Interface edits in a minibinder against dynein light chain

The target is dynein light chain from Oligohymenophorea.

Target sequence: MENKDDRNKISVKGLDMTTDMEADAYEIALKALDRFSIEKDMAQYIKNEFDRLHEKYWHCIVGKQFGSSVTHDSKHYIYFYIGEMSFLLYRFG

Starting binder sequence: SEKEKIQEELAEALLKEFKGKSFEEILELSEKKKLNNKPLKKYKVKLRKAFKKRKVILLQFYDVEDPNIEFYFLVRYDKGELKVLPIDR

Predicted structure:
């Protein structure tokens, strides 16, 4: 049994983002999960990739249980789960 | 739930439809809406995004008569293995 059984679907909890960026968020988060075991390193990777691809300044929080309230630029916000891991990704500033 | 059951059925049907095909064939089938496997036929399909270099696509399946009935899937390769991930939007 693979240790990734709970990575078999993506659950979106908040979405204000173009479909193009949305697809990037999923793919890059999946790469982060593959490459890193520490949530801070995943967040840094995702934020850096989005700064490179979609203009600065992006912010990313990765964790299993957190509350959040943020201001974000229009069409630059997504909050989603892959398995038990939550990803908050938005642009502001 | 009934939506989750249909979603799982569609994901399995997509994997079956694409298994053994190259990414270029998967992209062509998706763009030309030639996904004729029985559960897939019940819905219209739209290719929402393709990352050709990374071999990833985002597919939407929807019911023309009820816009609240829709399903999204990310199709990608993970270490050479084709995977279909449902997205609950």
């Amino acid at each position: 049994m693979e240790n990734k059984d709970d990575r078999n679907k993506i659950s979106v909890k908040g979405l204000d983002m173009t479909t193009d960026m949305e697809a990037d968020a999923y793919e890059i988060a999946l790469k982060a999960l593959d490459r890193f075991s520490i949530e801070k390193d995943m967040a840094q990777y995702i934020k850096n990739e989005f700064d490179r691809l979609h203009e600065k300044y992006w912010h990313c929080i990765v964790g299993k249980q957190f509350g959040s309230s943020v201001t974000h630029d229009s069409k630059h916000y997504i909050y989603f789960y892959i398995g038990e891991m939550s990803f908050l990704l938005y642009r502001f500033g | 739930s009934e939506k989750e059951k249909i979603q799982e059925e569609l994901a399995e049907a997509l994997l079956k439809e694409f298994k053994g095909k190259s990414f270029e064939e998967i992209l062509e089938l998706s763009e030309k809406k030639k996904l004729n496997n029985k559960p897939l036929k019940k819905y219209k399909v739209k290719l929402r995004k393709a990352f050709k270099k990374r071999k990833v696509i985002l597919l939407q399946f929807y019911d023309v008569e009820d816009p609240n009935i829709e399903f999204y899937f990310l199709v990608r390769y993970d270490k050479g293995e084709l995977k279909v991930l449902p997205i609950d939007r």

All structures and outcomes here are computed predictions, and no binding has been measured.

1. Following Lys79Gln + Ile87Val, the target is predicted to be bound about as well as by the starting sequence, which remains the working design. On the binder's fourth strand, valine rests against target Ile10 and Tyr26 as isoleucine does, suggesting that a smaller hydrophobic side chain suffices. Loop position 79 makes no lasting contact in either form.

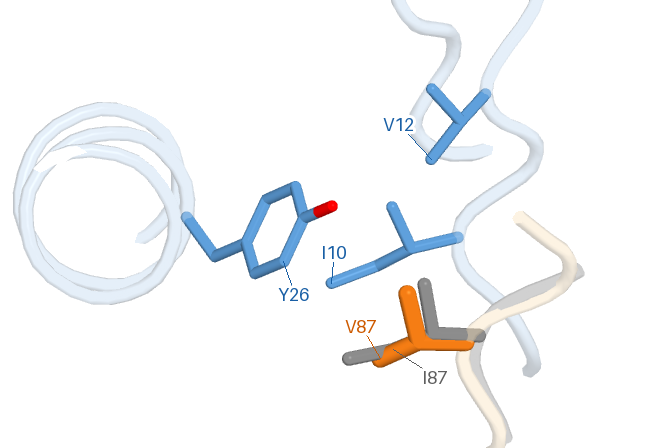
Ile87Val beside target Ile10, Val12 and Tyr26, with the old side chain gray, the new one orange and target residues blue. Here and below, any dashes link polar atoms that lie close in one sampled model; the text follows the consensus of the predictions, so the two can differ.

2. The binder is altered by Gln7Glu + Arg89Asp, and its predicted grip is thereby greatly loosened. Glu7, in the first helix, gains a salt bridge to target Lys9, but the terminal residue 89 loses its bridge to target Glu22. Reversing the charge near that acid is the likelier cause, although the edits are not separated.

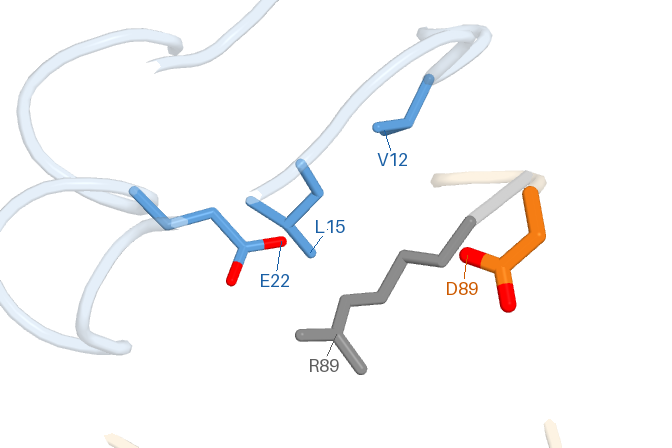
Arg89Asp with target Val12, Leu15 and Glu22.

3. The binder with Phe51Gly + Leu85Tyr is a stronger predicted hit and becomes the working design. On the fourth strand, tyrosine keeps leucine's contacts with target Ile10 and Leu30 and also reaches Asn8. Glycine gives up the loop's packing against target Ala23 and Asp24, while binder Leu74 now meets target Ala23 and Tyr26. Either the larger ring or a resettling of the sheet could explain the gain.

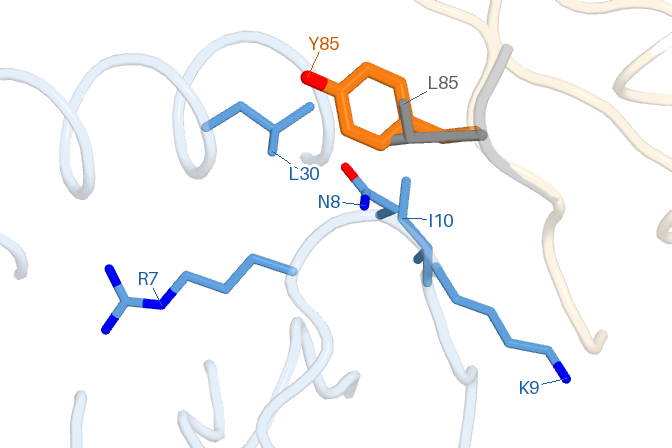
Leu85Tyr with target Asn8, Ile10 and Leu30.

4. Against the target, the Asp78Ser + Ile87Lys form is expected to perform worse than the working design. Serine removes a third-strand charge near target Asp34, and Lys87 retains the old packing while adding a salt bridge to target Glu22 and a hydrogen bond to Tyr26. The cost of partly burying a charge may outweigh these additions; binder Lys49 and Leu74 also leave target Ala23.

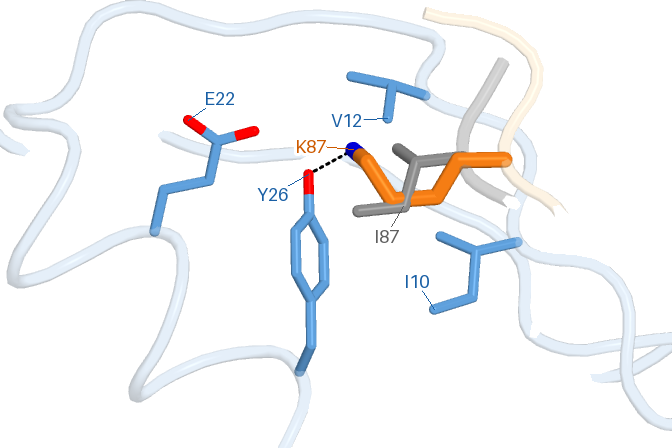
Ile87Lys among target Ile10, Glu22 and Tyr26.

5. Leu58Met + Asp88Tyr probably makes little difference to predicted binding. Methionine, on the second strand, settles against target Thr19, Glu22 and Ala23, which leucine only grazes. On the fourth strand, Tyr88 trades a salt bridge with target Lys9 for packing against it and keeps the backbone hydrogen bonds to target Ile10 and Val12. Neither edit is retained.

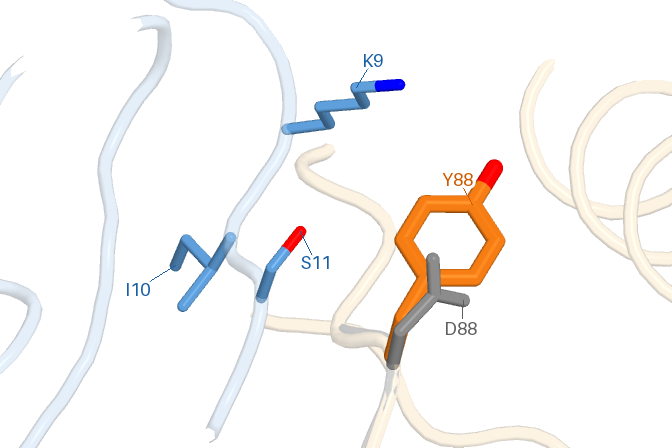
Asp88Tyr with target Lys9, Ile10 and Ser11.

6. Relative to the working design, Lys49Arg + Tyr85Glu yields a binder modelled as roughly equivalent, and is not adopted. On the first strand, the salt bridge from position 49 shifts from target Asp20 to Asp24. Glu85 abandons target Ile10 and Leu30 but hydrogen-bonds to Asn8, so polar contacts may compensate for the missing ring.

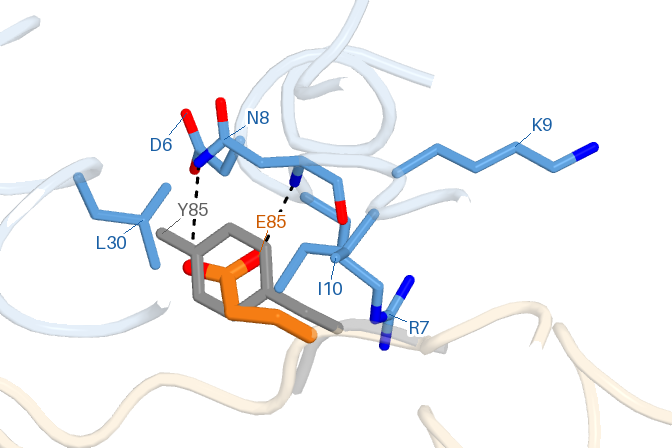
Tyr85Glu near target Asn8, Ile10 and Leu30.

7. Following Leu74Val + Tyr85Val, the target is expected to be bound less well than by the working design. Shortening third-strand residue 74 preserves contact with target Tyr26 but forfeits Ile10 and Ala23, and Val85 touches target Lys9 while falling short of Leu30. Thinner coverage of this hydrophobic surface plausibly accounts for the decline.

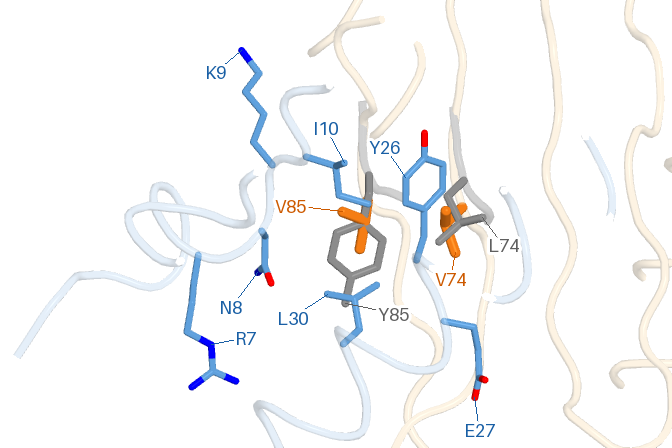
Leu74Val + Tyr85Val with target Asn8, Ile10, Tyr26 and Leu30.

8. The binder is altered by Gln7Lys + Asp88Ala, which loosens its computed grip. Target Lys9 loses both its hydrogen bond from binder Gln7 and its salt bridge from Asp88. Alanine keeps the backbone pairing and touches target Ser11 but, unlike the tyrosine of trial 5, offers Lys9 nothing in exchange, which may matter.

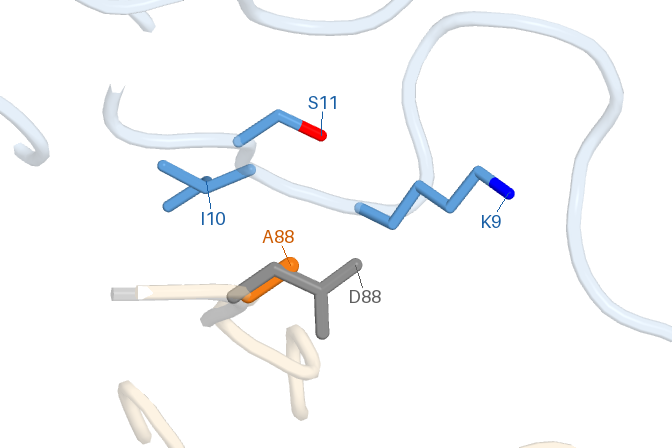
Asp88Ala with target Lys9, Ile10 and Ser11.

9. The binder with Arg54Tyr + Asp78His is predicted to be a comparable hit, leaving the working design unchanged. Loop residue 54 exchanges salt bridges to target Asp24 and Glu27 for packing against Glu27, Ile28, Lys31 and Leu53 and a hydrogen bond to Glu49. His78 replaces a like-charge approach to target Asp34 with a hydrogen bond. The new contacts may merely offset the lost bridges.

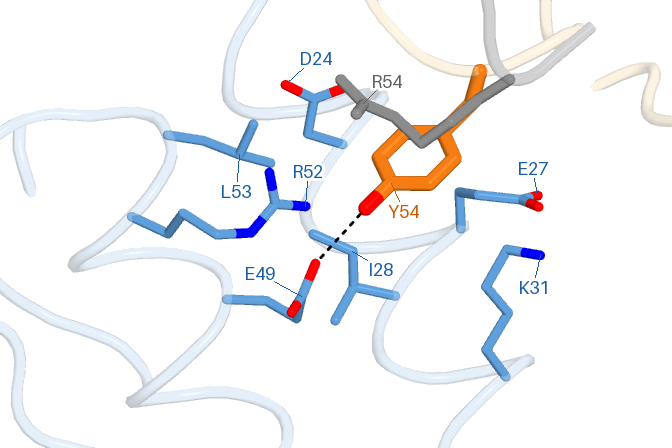
Arg54Tyr among target Asp24, Glu27, Ile28, Lys31, Glu49 and Leu53.

10. Against the target, the Lys33Gly + Leu35Phe form is computed to perform better, and it becomes the working design. Both positions lie in a binder loop with no lasting target contact before or after, so the contacts do not explain the gain. An effect on the binder's own fold is possible.

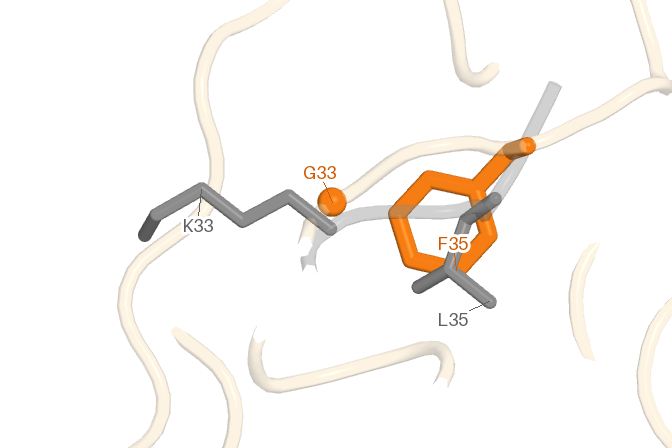
Lys33Gly + Leu35Phe, with no target residue near enough to be drawn.

11. Gln7Ser + Arg76Val is predicted to impair binding. Serine fails to hold glutamine's hydrogen bond to target Lys9, and valine, on the third strand, loses arginine's packing against target Leu30. Binder Asp88 also loses its salt bridge to target Lys9. Both replacements appear too short to reach their partners.

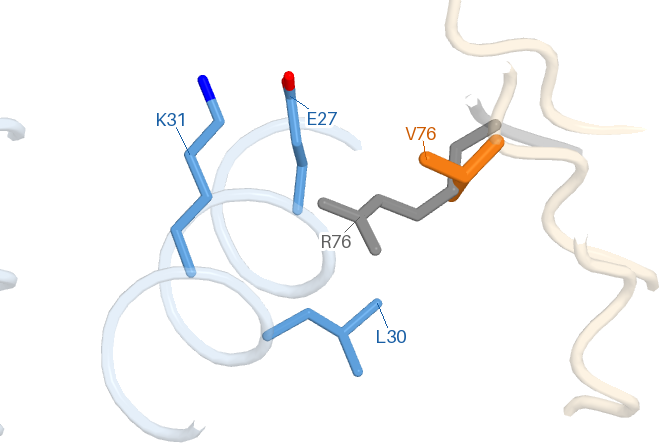
Arg76Val with target Glu27, Leu30 and Lys31.

12. Relative to the working design, Glu31Lys + Leu74Ala makes a poorer predicted binder. Position 31, in the binder's second helix, has no stable target contact either way. Ala74 only brushes target Ile10, whereas leucine covers Ile10, Ala23 and Tyr26. Together with trial 7, this suggests that position 74 needs hydrophobic bulk.

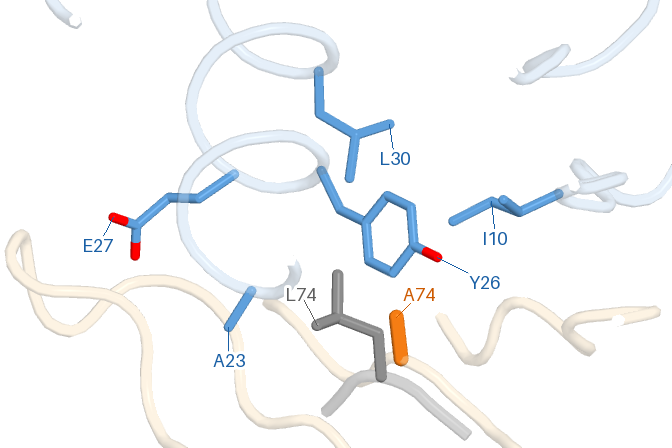
Leu74Ala facing target Ile10, Ala23 and Tyr26.

13. Following Arg76Val + Asp88Glu, the target is predicted to be held more weakly than by the working design. Glu88 conserves the backbone pairing and the bridge to target Lys9, no longer packs against that lysine, and adds a hydrogen bond to target Ser11. Val76 again loses target Leu30, and its presence in two weaker pairs makes it the main suspect.

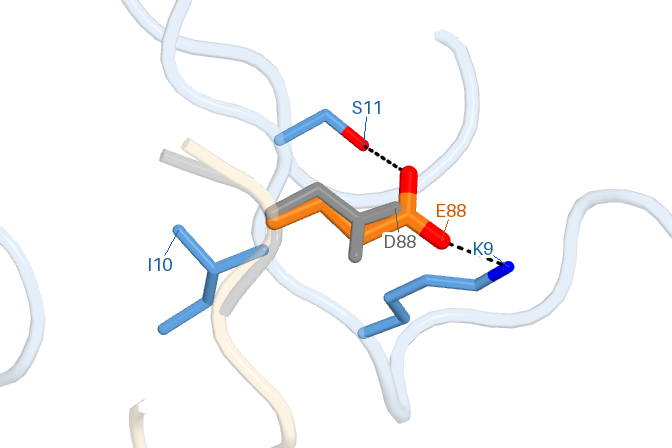
Asp88Glu with target Lys9, Ile10 and Ser11.

14. The binder is altered by Asp88Gln + Arg89Gln, and its modelled grip slackens. The neutral amides lose the salt bridges to target Lys9 and Glu22, along with packing against Lys9 and Leu15. The backbone hydrogen bonds of residue 88 survive, implying that the terminal side chains contribute beyond strand pairing.

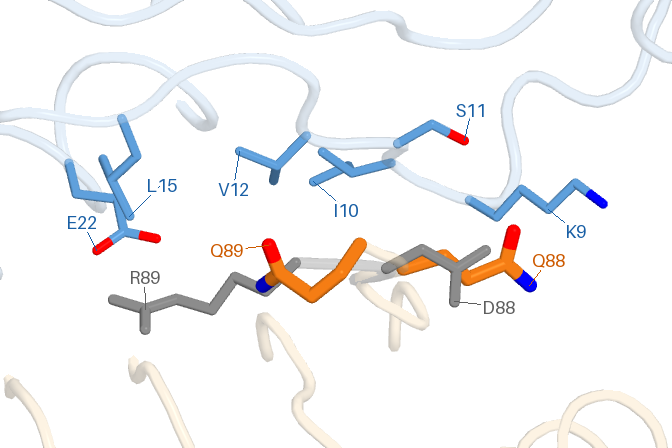
Asp88Gln + Arg89Gln with target Lys9, Val12, Leu15 and Glu22.

15. The binder with Glu4Pro + Arg89Ala is a weaker predicted hit than the working design. Alanine loses target Leu15 and Glu22, echoing the other replacements of Arg89. Proline removes only a glancing contact with target Lys9, but it could also disturb the binder's first helix.

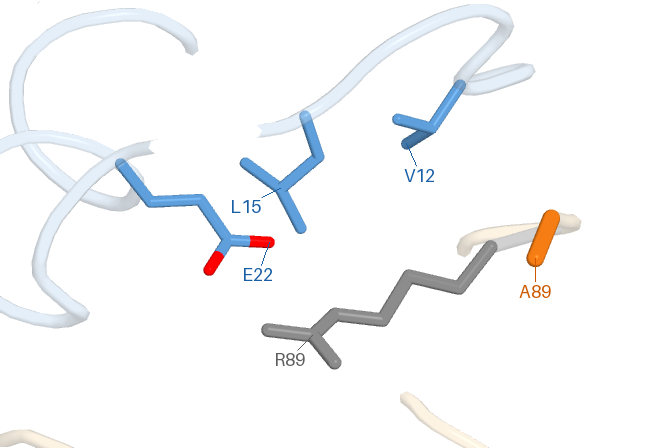
Arg89Ala with target Val12, Leu15 and Glu22.

16. Against the target, the Val56Leu + Arg76His form is expected to perform worse than the working design. On the second strand, Leu56 keeps contact with target Glu27 and adds Ala23. His76 hydrogen-bonds to target Glu27 but, like valine, leaves Leu30, a loss that the new contacts apparently do not repay.

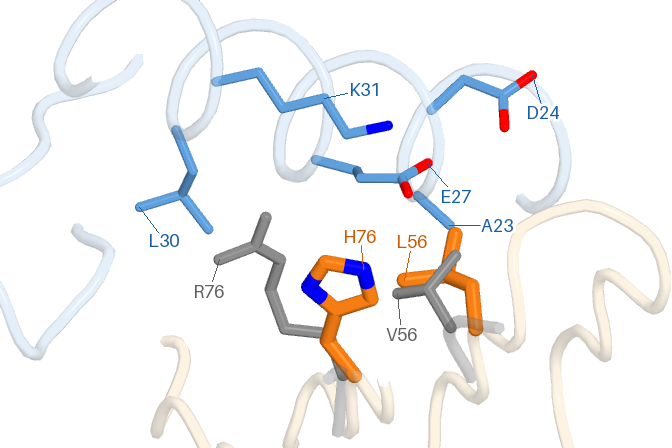
Val56Leu + Arg76His with target Ala23, Glu27 and Leu30.

The best design overall carries Lys33Gly + Leu35Phe + Phe51Gly + Leu85Tyr, from trials 3 and 10.

Final binder sequence: SEKEKIQEELAEALLKEFKGKSFEEILELSEKGKFNNKPLKKYKVKLRKAGKKRKVILLQFYDVEDPNIEFYFLVRYDKGELKVYPIDR

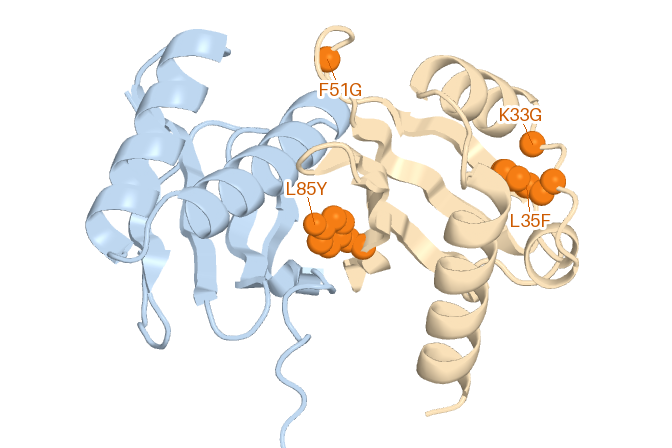
The final complex, with the target pale blue, the binder pale orange and side chains that differ from the start as orange spheres.

The predictions favor a binder whose fourth strand pairs, through the backbone of residues 86 and 88, with target Ile10 and Val12, while its side chains cover target Ile10, Ala23, Tyr26 and Leu30. That cover comes from leucine at 74, isoleucine or valine at 87, the long arginine at 76 and tyrosine at 85, although Glu85 is tolerated alongside Arg49. At the edges, they favor Arg89 against target Leu15 and Glu22, and partners for target Lys9 such as binder Gln7 and Asp88. The binder's loops do best with Gly51, Gly33 and Phe35, none of which steadily touches the target.

The changes to avoid are shortening 74 or 76, placing lysine at 87, leaving target Lys9 without a partner, and removing or especially reversing the charge at 89. Additional contacts do not by themselves ensure better predicted binding. Because every trial pairs two edits, each preference at a single position remains an inference.